Mutations in a nanobody against a Pleurodelinae lipocalin-family protein

Target, a lipocalin/cytosolic fatty-acid binding domain-containing protein from Pleurodelinae: MFLGNWYTVVVASNCSQFMKMKSMMKMPVNLITAHENGDLDVLMGFPGKDGCMKKDMYYRMISPGHYTLSTVAQSEVRIAETDYIHNAIEYSRKVSELEVVSAMVKLYAREADVHPGALAHFKMLMTAIGLTEENMVVLPHDVECVPGTF

Starting nanobody, numbered sequentially along the chain: QVQLVESGGGLVQAGGSLRLSCAASERISDFDPYGWFRQAPGKEREFVAAILLIYGFLDYADSVKGRFTISRDNNKNTISLQMNSLKPEDTAVYYCAASDDFYFTEWNEGNDHWGQGTQVTVSS

Modelled complex:
């Protein structure tokens, strides 16, 4: 279900560097493939300053829908999806020196457009974890960087 | 696991210049943010400068804007900090730091890798 190409269309976070960078951020496209053990390869195509760039990320499964990234022992969580076919929501957090230092919510979509119903649901979830609309950015889609095309 | 080593610190007269270098044990990725921090005796560590190449993002503390320049050396695995017009209040141990996740960097608390530091002393 959460496999194939996904646009990251909305991001929200309380991270201070995210707050400074959000006006510069552009919409990536993610290619998600699964291993037999349930781990995910996430290949992100990203419109950088000097063109399309790629970043590989590895999500190690703790349990279905619950993963870790390289430096965070605490999991990212798939909190809710508005539609398994069209949208998915990722919640993640980072721990440094035994404390949670930041959290992030991402709205994924199969298309670059932001569905009003999906956005409304996303806002409910981000508010539930203490984020406001000031923490949110709807990512602009200027350049499409689909993994495998560049 | 990346290891960071700072160099280039020393004693300099007020108004002078120094160039700090941060050598990384692995190639510096355009996706990974790097930064410089400093800690004066009896004070908390404070942010100085940051670079994230994928966005062309540069950031500086207000106290160093116009005087300090952060950059990456393409022929080396290094991030540099050019410090001009140095003042006695710039006296501190300077640390290089990096994060593995460009979305989640809290500069003072979210960095995953830290160097051991290099002393900068600015005499009046």
């Amino acid at each position: 279900m959460f496999l194939g190409n996904w646009y990251t269309v909305v991001v929200a976070s309380n991270c201070s560097q995210f707050m400074k960078m959000k006006s510069m951020m552009k919409m990536p496209v993610n290619l998600i493939t699964a291993h037999e053990n349930g781990d995910l390869d996430v290949l992100m195509g990203f419109p950088g300053k000097d063109g399309c760039m790629k970043k590989d990320m590895y999500y190690r499964m703790i349990s279905p829908g619950h993963y870790t990234l390289s430096t965070v022992a605490q999991s990212e969580v798939r909190i809710a999806e508005t539609d398994y076919i069209h949208n998915a929501i990722e919640y993640s957090r980072k721990v440094s020196e035994l404390e949670v230092v930041s959290a992030m919510v991402k709205l994924y979509a199969r298309e670059a457009d932001v569905h009003p119903g999906a956005l409304a649901h996303f806002k409910m979830l981000m508010t539930a974890i203490g984020l406001t609309e000031e923490n949110m950015v709807v990512l602009p889609h200027d350049v499409e960087c689909v993994p495998g095309t560049f | 696991q990346v290891q960071l080593v700072e160099s280039g610190g020393g004693l300099v007269q007020a108004g002078g210049s120094l160039r700090l270098s941060c050598a990384a044990s692995e190639r510096i990725s355009d996706f990974d943010p790097y930064g410089w921090f400093r800690q004066a005796p009896g004070k908390e560590r404070e942010f100085v400068a940051a670079i994230l190449l994928i966005y062309g993002f540069l950031d500086y503390a207000d106290s160093v804007k116009g005087r300090f320049t952060i950059s990456r050396d393409n022929n080396k695995n290094t991030i540099s900090l050019q410090m001009n017009s140095l003042k006695p209040e710039d006296t501190a141990v300077y640390y290089c730091a990096a994060s593995d996740d460009f979305y989640f960097t809290e500069w003072n608390e979210g960095n995953d890798h830290w160097g051991q530091g290099t002393q900068v002393t600015v005499s009046s």

All structures and effects on binding were computed by a prediction model, not measured.

1. Given D101E/Y103F/T105E in CDR3, the starting nanobody was predicted to bind better. In a shifted pose, the longer Glu101 formed a salt bridge with target Lys94, which Asp101 had only grazed, and reached target Leu69 and Ser75. Binder Glu105 also met Lys94 and hydrogen-bonded to target Ser102. Binder Phe103 kept the tyrosine's contacts with target Met25 and Met104, left Lys106, and added Cys15, Gln17, Phe18 and Met21. Acids near a lysine and a nonpolar ring among methionines plausibly both helped, though no mutation was isolated. This variant became the baseline, the design on which further mutations were made.

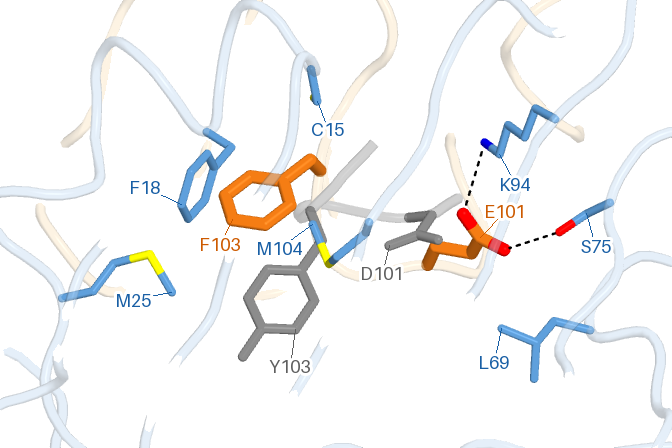
Y103F and D101E near target Phe18, Met25, Lys94 and Met104, with old side chains gray, new ones orange and target residues blue. Only one of the repeated predictions is pictured each time, with dashes for its possible hydrogen bonds; a bond that most other predictions lack is treated as absent in the text.

2. With D30S/I54S/Y55N in CDR1 and CDR2, modelled binding dropped far below the baseline. Binder Asp30 had touched target Met53, Ile54 had covered target Phe46, Gly48 and Met53, and Tyr55 had rested on target Met21, Met24 and Met25. The variant could not be placed reliably, so its contacts were unknown. Small polar side chains probably made poor partners for this largely nonpolar surface.

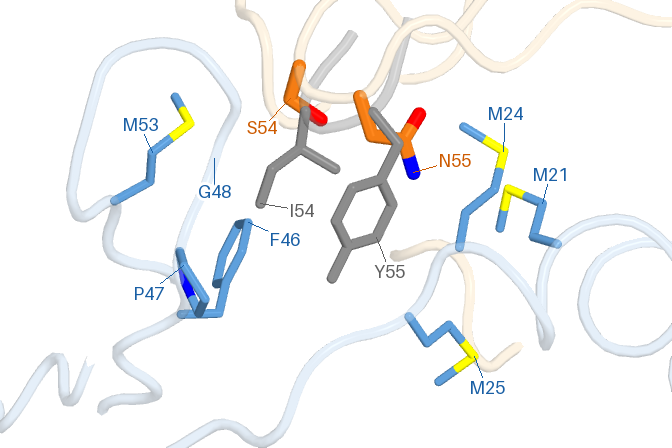
I54S and Y55N, with target Met21, Met24, Met25, Phe46 and Met53.

3. Against the baseline, L52H/E105G/E109K was computed to be far worse. The pose moved, and CDR3 Gly105 had no side chain to replace the glutamate's contacts with target Lys94 and Ser102. His52 in CDR2 stayed on target Met21 and added a hydrogen bond to Gln17, while binder position 109, already peripheral, found no lasting partner. Losing Glu105 was a likely contributor.

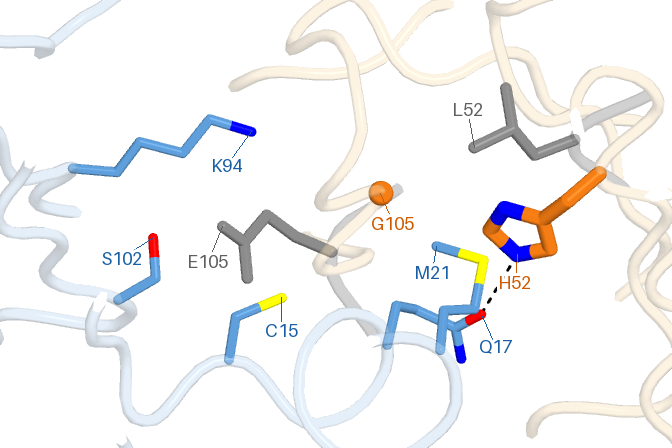
E105G and L52H, with target Gln17, Met21, Lys94 and Ser102.

4. The predicted grip of the D30R/F57Y/F104A variant loosened greatly. Phe57 in CDR2 had spanned target Gln17, Lys20, Met21 and Met24, but Tyr57 retained only Met21, suggesting that the hydroxyl fitted poorly along this helix. Binder Arg30 made a backbone hydrogen bond to target Lys55, while its neighbour Phe31 lost target Met53, Lys54 and Lys55. Binder Ala104 preserved the backbone bond to target Gln17.

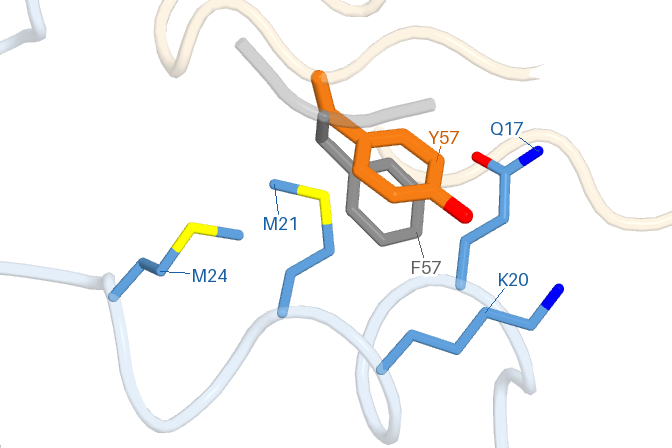
F57Y beside target Gln17, Lys20, Met21 and Met24.

5. Given F31L/W107F/E109K, the nanobody was expected to bind worse. Leu31 in CDR1 kept the old contacts and added target Phe46. In CDR3, Trp107 had covered target Lys94, Ser96, Val101 and Ser102, whereas Phe107 only brushed target Gln17, and Lys109 moved onto target Ser96 and Val101. Binder Glu101, Phe103 and Glu105 also lost contacts, so the cost may have come from a wider disturbance of the loop.

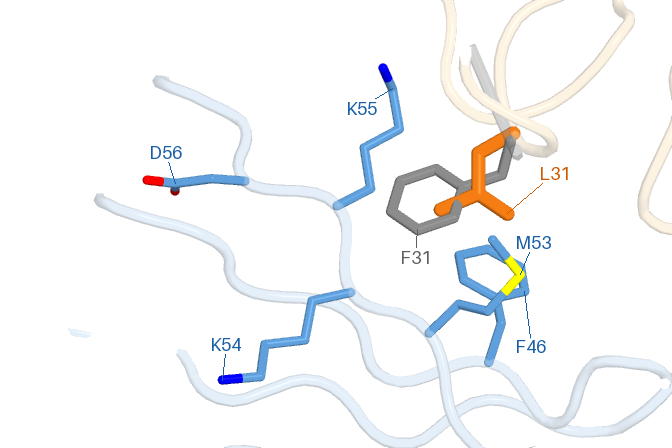
F31L beside target Phe46, Met53, Lys54 and Lys55.

6. With F102L/E106R/G110D in CDR3, binding fell sharply in the model. Binder Glu106 had formed a salt bridge with target Lys20, and Arg106 put a positive charge beside that same lysine, a probable source of repulsion. Binder Leu102 lost the contact with target Phe46. Binder Asp110 kept its backbone bond to target Lys94 and gained Ser96 and Val101, without rescuing the variant.

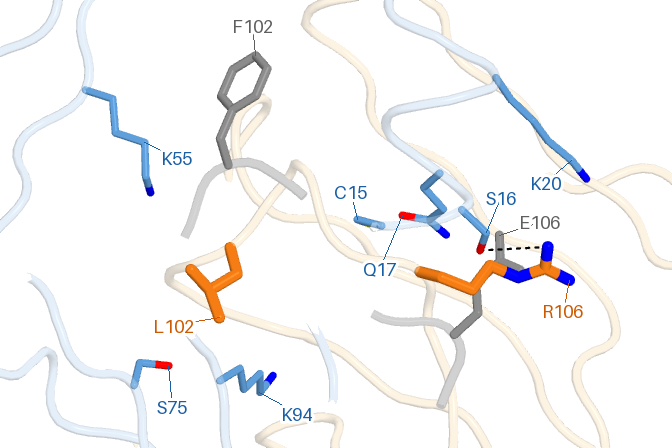
E106R and F102L, with target Ser16, Lys20, Lys55 and Lys94.

7. Compared with the baseline, F31M/Y55H/D59L was predicted to be much worse, and no dependable complex emerged. The mutations removed the binder's Phe31 ring from target residues Met53 to Lys55, put a more polar ring where Tyr55 had met the target's methionines, and eliminated the acid that had paired with target Lys20. Any of these could have mattered.

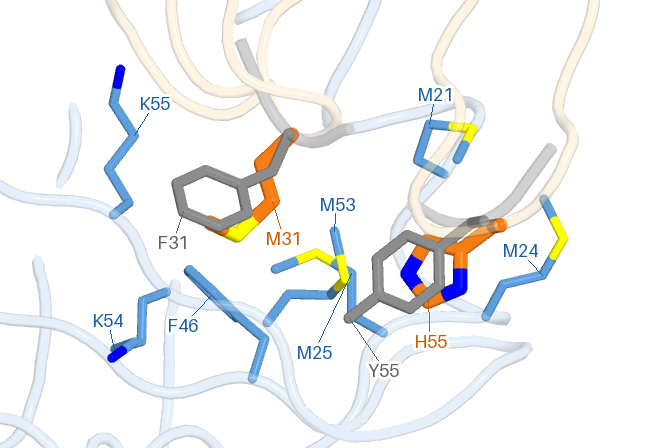
Y55H and F31M, with target Met21, Met24, Met25, Met53 and Lys55.

8. The modelled grip of the L52N/I54F/F102L variant tightened. In CDR2, Phe54 gave up the isoleucine's backbone hydrogen bond with target Lys49 but added Pro47 to its contacts with Phe46, Gly48 and Met53. Binder Asn52 touched target Met21, as the leucine had. In CDR3, Leu102 now reached target Met44 as well as Phe46, unlike in variant 6, and Glu101 gained target Met57. Fuller coverage of the nonpolar patch around Phe46 may have explained the gain, although the mutations could not be credited separately. This variant became the baseline.

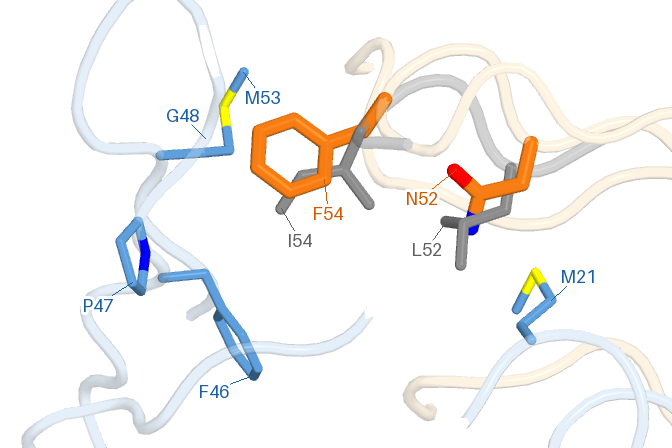
I54F and L52N, with target Met21, Phe46, Pro47, Gly48 and Met53.

9. Given G110D/N111Y/D112G in CDR3, the new baseline was predicted to bind far less well. Binder Asp110 exchanged the glycine's backbone bond to target Lys94 for a salt bridge, Gly112 lost target Val72, and position 111 stayed out of contact. Binder Glu101 also left target Met57 and Leu69. Another acid at Lys94 apparently did not make up for the disturbed fit.

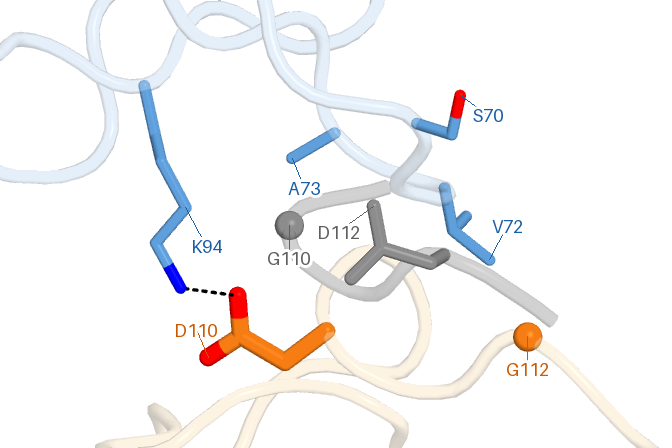
G110D and D112G, with target Ser70, Val72, Ala73 and Lys94.

10. With F57Y/E106N/N111Y, computed binding dropped steeply. Binder Glu106 had touched target Ser16, hydrogen-bonded to Gln17 and paired with Lys20, and neutral Asn106 kept none of this. In the shifted pose, binder Tyr57 traded target Gln17 for Met24, Asp59 drew back from target Lys20, and Tyr111 only skimmed target Gln17. Weaker charge pairing with the target helix was a plausible cause.

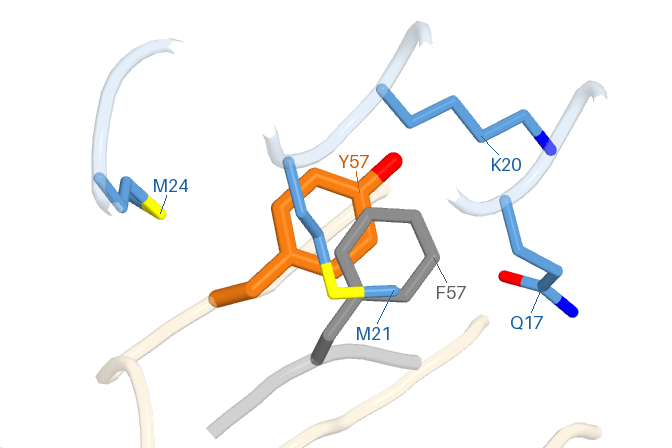
F57Y with target Gln17, Lys20, Met21 and Met24.

11. Set against the baseline, F31A/D32E/G110Y came out far worse in the prediction. In CDR1, Ala31 kept target Lys55 but no longer reached Phe46 or Met53, and Glu32 lost the salt bridge to target Lys55 despite retaining the charge. Binder Tyr110 spread over target Ala73, Lys94, Ser96 and Val101. Either those new contacts failed to offset the CDR1 losses, or the added bulk was itself a burden.

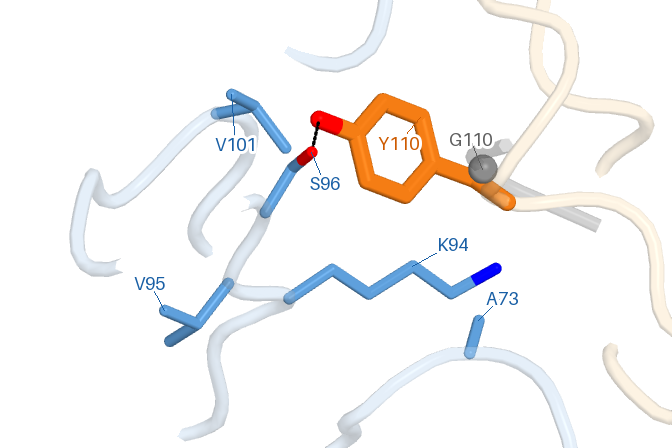
G110Y beside target Ala73, Lys94, Ser96 and Val101.

12. The expected grip of the F54M/S99R/E106I variant weakened greatly. Binder Arg99 brought a positive charge close to target Lys94, and Ile106 could not replace the glutamate's bonds to target Gln17 and Lys20. The pose changed, with binder Met54 keeping target Phe46 and bonding to the Lys49 backbone but losing Pro47, Gly48 and Met53. Poorer charge matching and thinner nonpolar coverage probably both contributed.

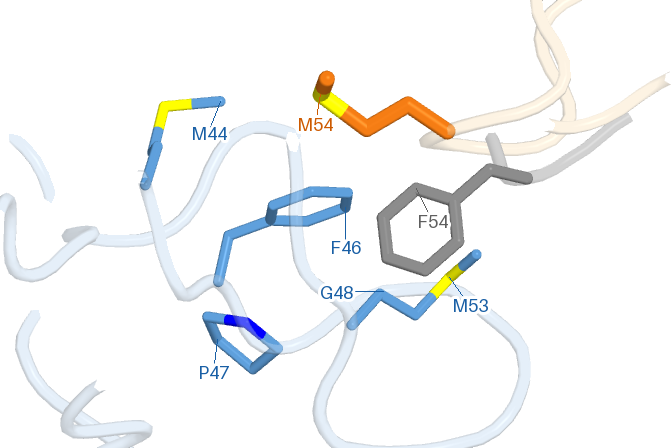
F54M beside target Phe46, Pro47, Gly48 and Met53.

13. Given E101D/E105T/G110D, the nanobody was predicted to bind much worse. As the pose shifted, the shorter Asp101 touched target Val72 in place of Met57, Leu69, Ser75 and Lys94, and binder Thr105 lost target Lys94 and Ser102. These reversions suggested that reach mattered as well as charge. However, binder Asp110 also sat near target Glu97, where repulsion could have added to the loss.

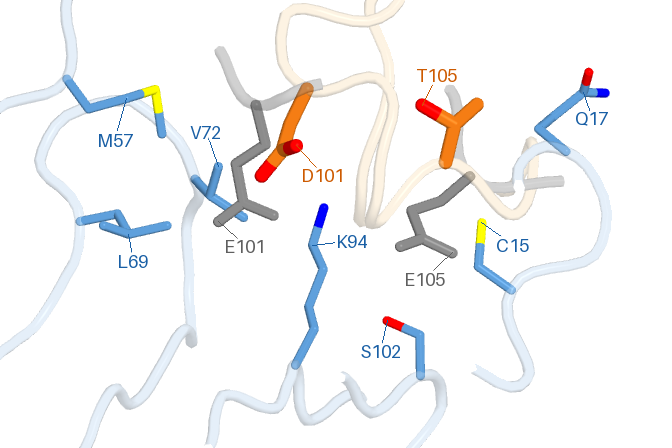
E101D and E105T, with target Met57, Leu69, Val72, Lys94 and Ser102.

14. With F31W/Y55W/D112V, modelled binding fell a long way, and the nanobody's position was too uncertain to assign contacts. In the baseline, binder Phe31 had lain against target Phe46, Met53 and Lys55, Tyr55 against the target's helical methionines, and Asp112 against target Val72. The tryptophans preserved aromatic character but may have been too large for these sites.

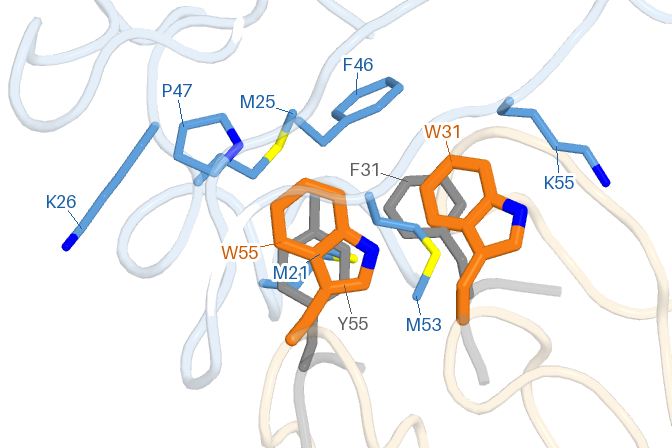
Y55W and F31W, with target Met21, Met25, Phe46, Met53 and Lys55.

15. Relative to the baseline, F54I/F57H/W107K was computed to be about equivalent. Binder Ile54 kept only target Phe46, and His57 touched target Met21 and Met24 while leaving Gln17 and Lys20. Binder Lys107 replaced the tryptophan's broad footprint with a contact to target Val101 and a hydrogen bond to its backbone. The reduced contacts did not explain the unchanged outcome, which suggested some tolerance at these positions. The baseline was retained.

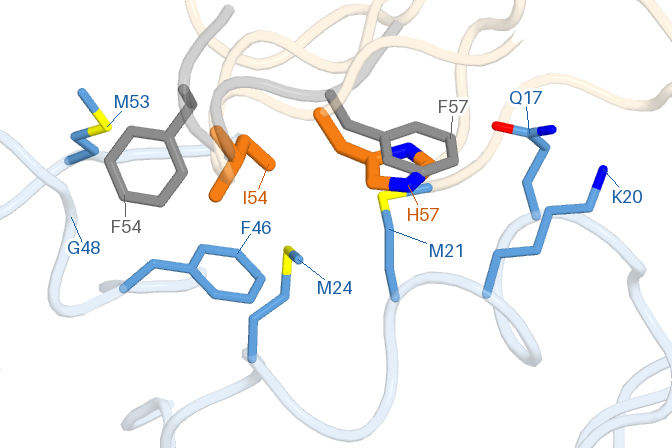
F54I and F57H, with target Gln17, Met21, Met24, Phe46 and Met53.

16. The predicted grip of the E105I/E106G/N111A variant slackened severely. Neither Ile105 nor Gly106 held a stable contact, so CDR3 lost those positions' salt bridges to target Lys94 and Lys20 and hydrogen bonds to Ser102 and Gln17. Binder Ala111 made only a glancing contact with Lys94. Removal of the adjacent glutamates was the simplest explanation.

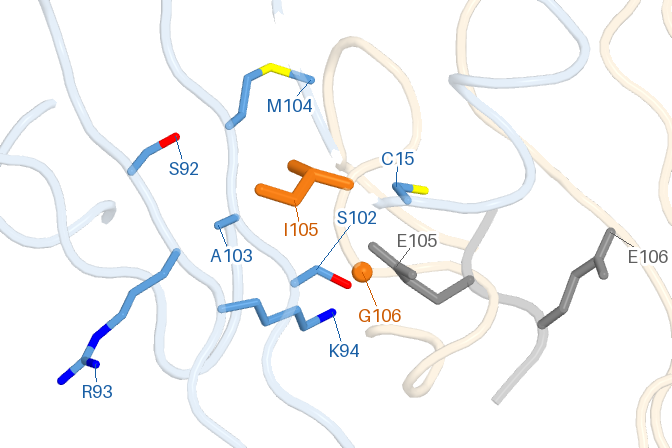
E105I and E106G, with the old binder overlaid on the new pose near target Cys15, Lys94, Ser102 and Met104.

17. Given F54K/F104Y/D112Y, the nanobody was expected to bind less well. Binder Lys54 kept target Phe46 and Met53 and bonded to the Lys49 backbone, but lost Pro47 and Gly48. Binder Tyr104 added a hydrogen bond to target Gln17, while Tyr112 nearly left target Val72. The shifted pose also pulled CDR1 from target Phe46 and Met53 and broke its salt bridge with Lys55, which may have outweighed the gains.

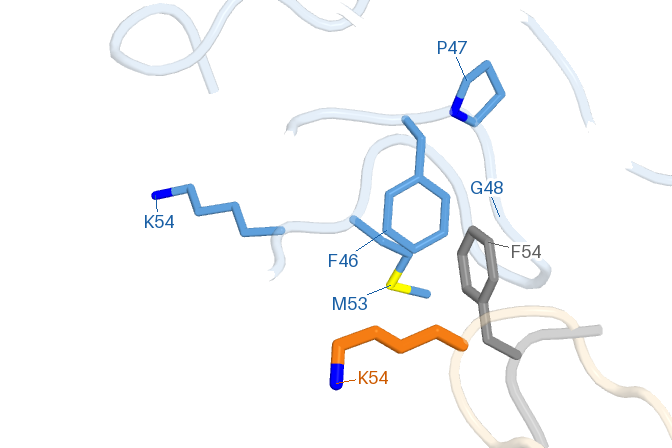
F54K beside target Phe46, Pro47, Gly48 and Met53.

18. With A50P/F54Y/D100E, binding dropped heavily in the model. Binder Tyr54 hydrogen-bonded to the backbone of target Pro47 but lost Phe46, possibly a poor exchange on a nonpolar patch. Binder Pro50 still only grazed target Gln17, and Glu100 kept the backbone bond to target Lys55. Proline might also have strained CDR2, though the contacts could not establish this.

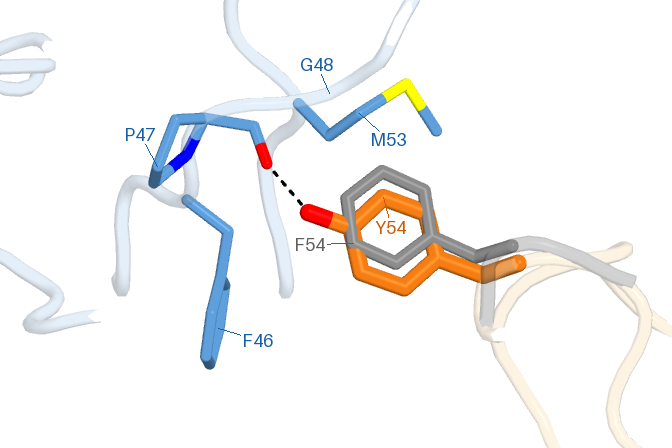
F54Y beside target Phe46, Pro47, Gly48 and Met53.

The best design was variant 8, which carried L52N/I54F/D101E/F102L/Y103F/T105E. It was predicted to bind far better than the starting nanobody, with a confidently modelled interface.

Final sequence: QVQLVESGGGLVQAGGSLRLSCAASERISDFDPYGWFRQAPGKEREFVAAINLFYGFLDYADSVKGRFTISRDNNKNTISLQMNSLKPEDTAVYYCAASDELFFEEWNEGNDHWGQGTQVTVSS

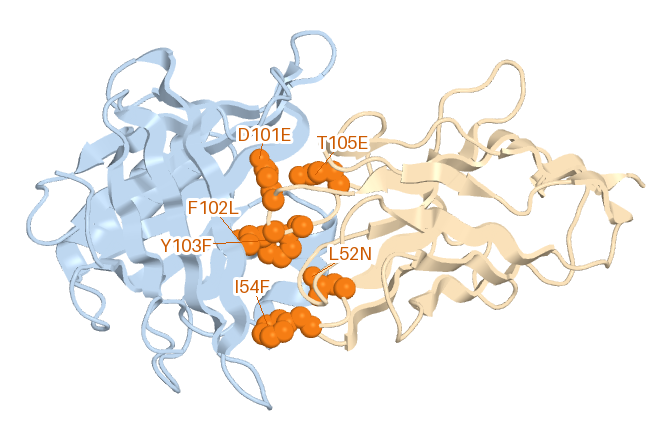
The whole final complex, with the target pale blue, the binder pale orange and side chains that differ from the start shown as orange spheres.

Because mutations always came in groups, preferences at single positions remained inferences. The predictions favored a binder that met the target's lysines with well-placed acids: Glu101 and Glu105 at target Lys94, Asp59 and Glu106 at target Lys20, and Asp32 at target Lys55. Every variant that replaced Glu105 or Glu106 fared far worse. Length appeared to matter too, with glutamate preferred at binder position 101 and aspartate at 32.

The predictions also favored hydrophobic side chains on the target's nonpolar patches. Binder Phe31, Phe54 and Leu102 surrounded target Phe46, while binder Tyr55, Phe57 and Phe103 covered the methionine-rich surface around target Met21. Each variant that replaced Tyr55 lacked a reliable pose. There was some latitude at binder positions 54, 57 and 107, where isoleucine, histidine and lysine, respectively, were tolerated together.

The predictions argued against positive charge at binder positions 99 and 106, replacement of Phe31 or Gly110, tyrosine at 54 or 57, and small polar or charged residues at 54. They favored keeping the existing salt bridges and nonpolar contacts over adding new hydrogen bonds at their expense.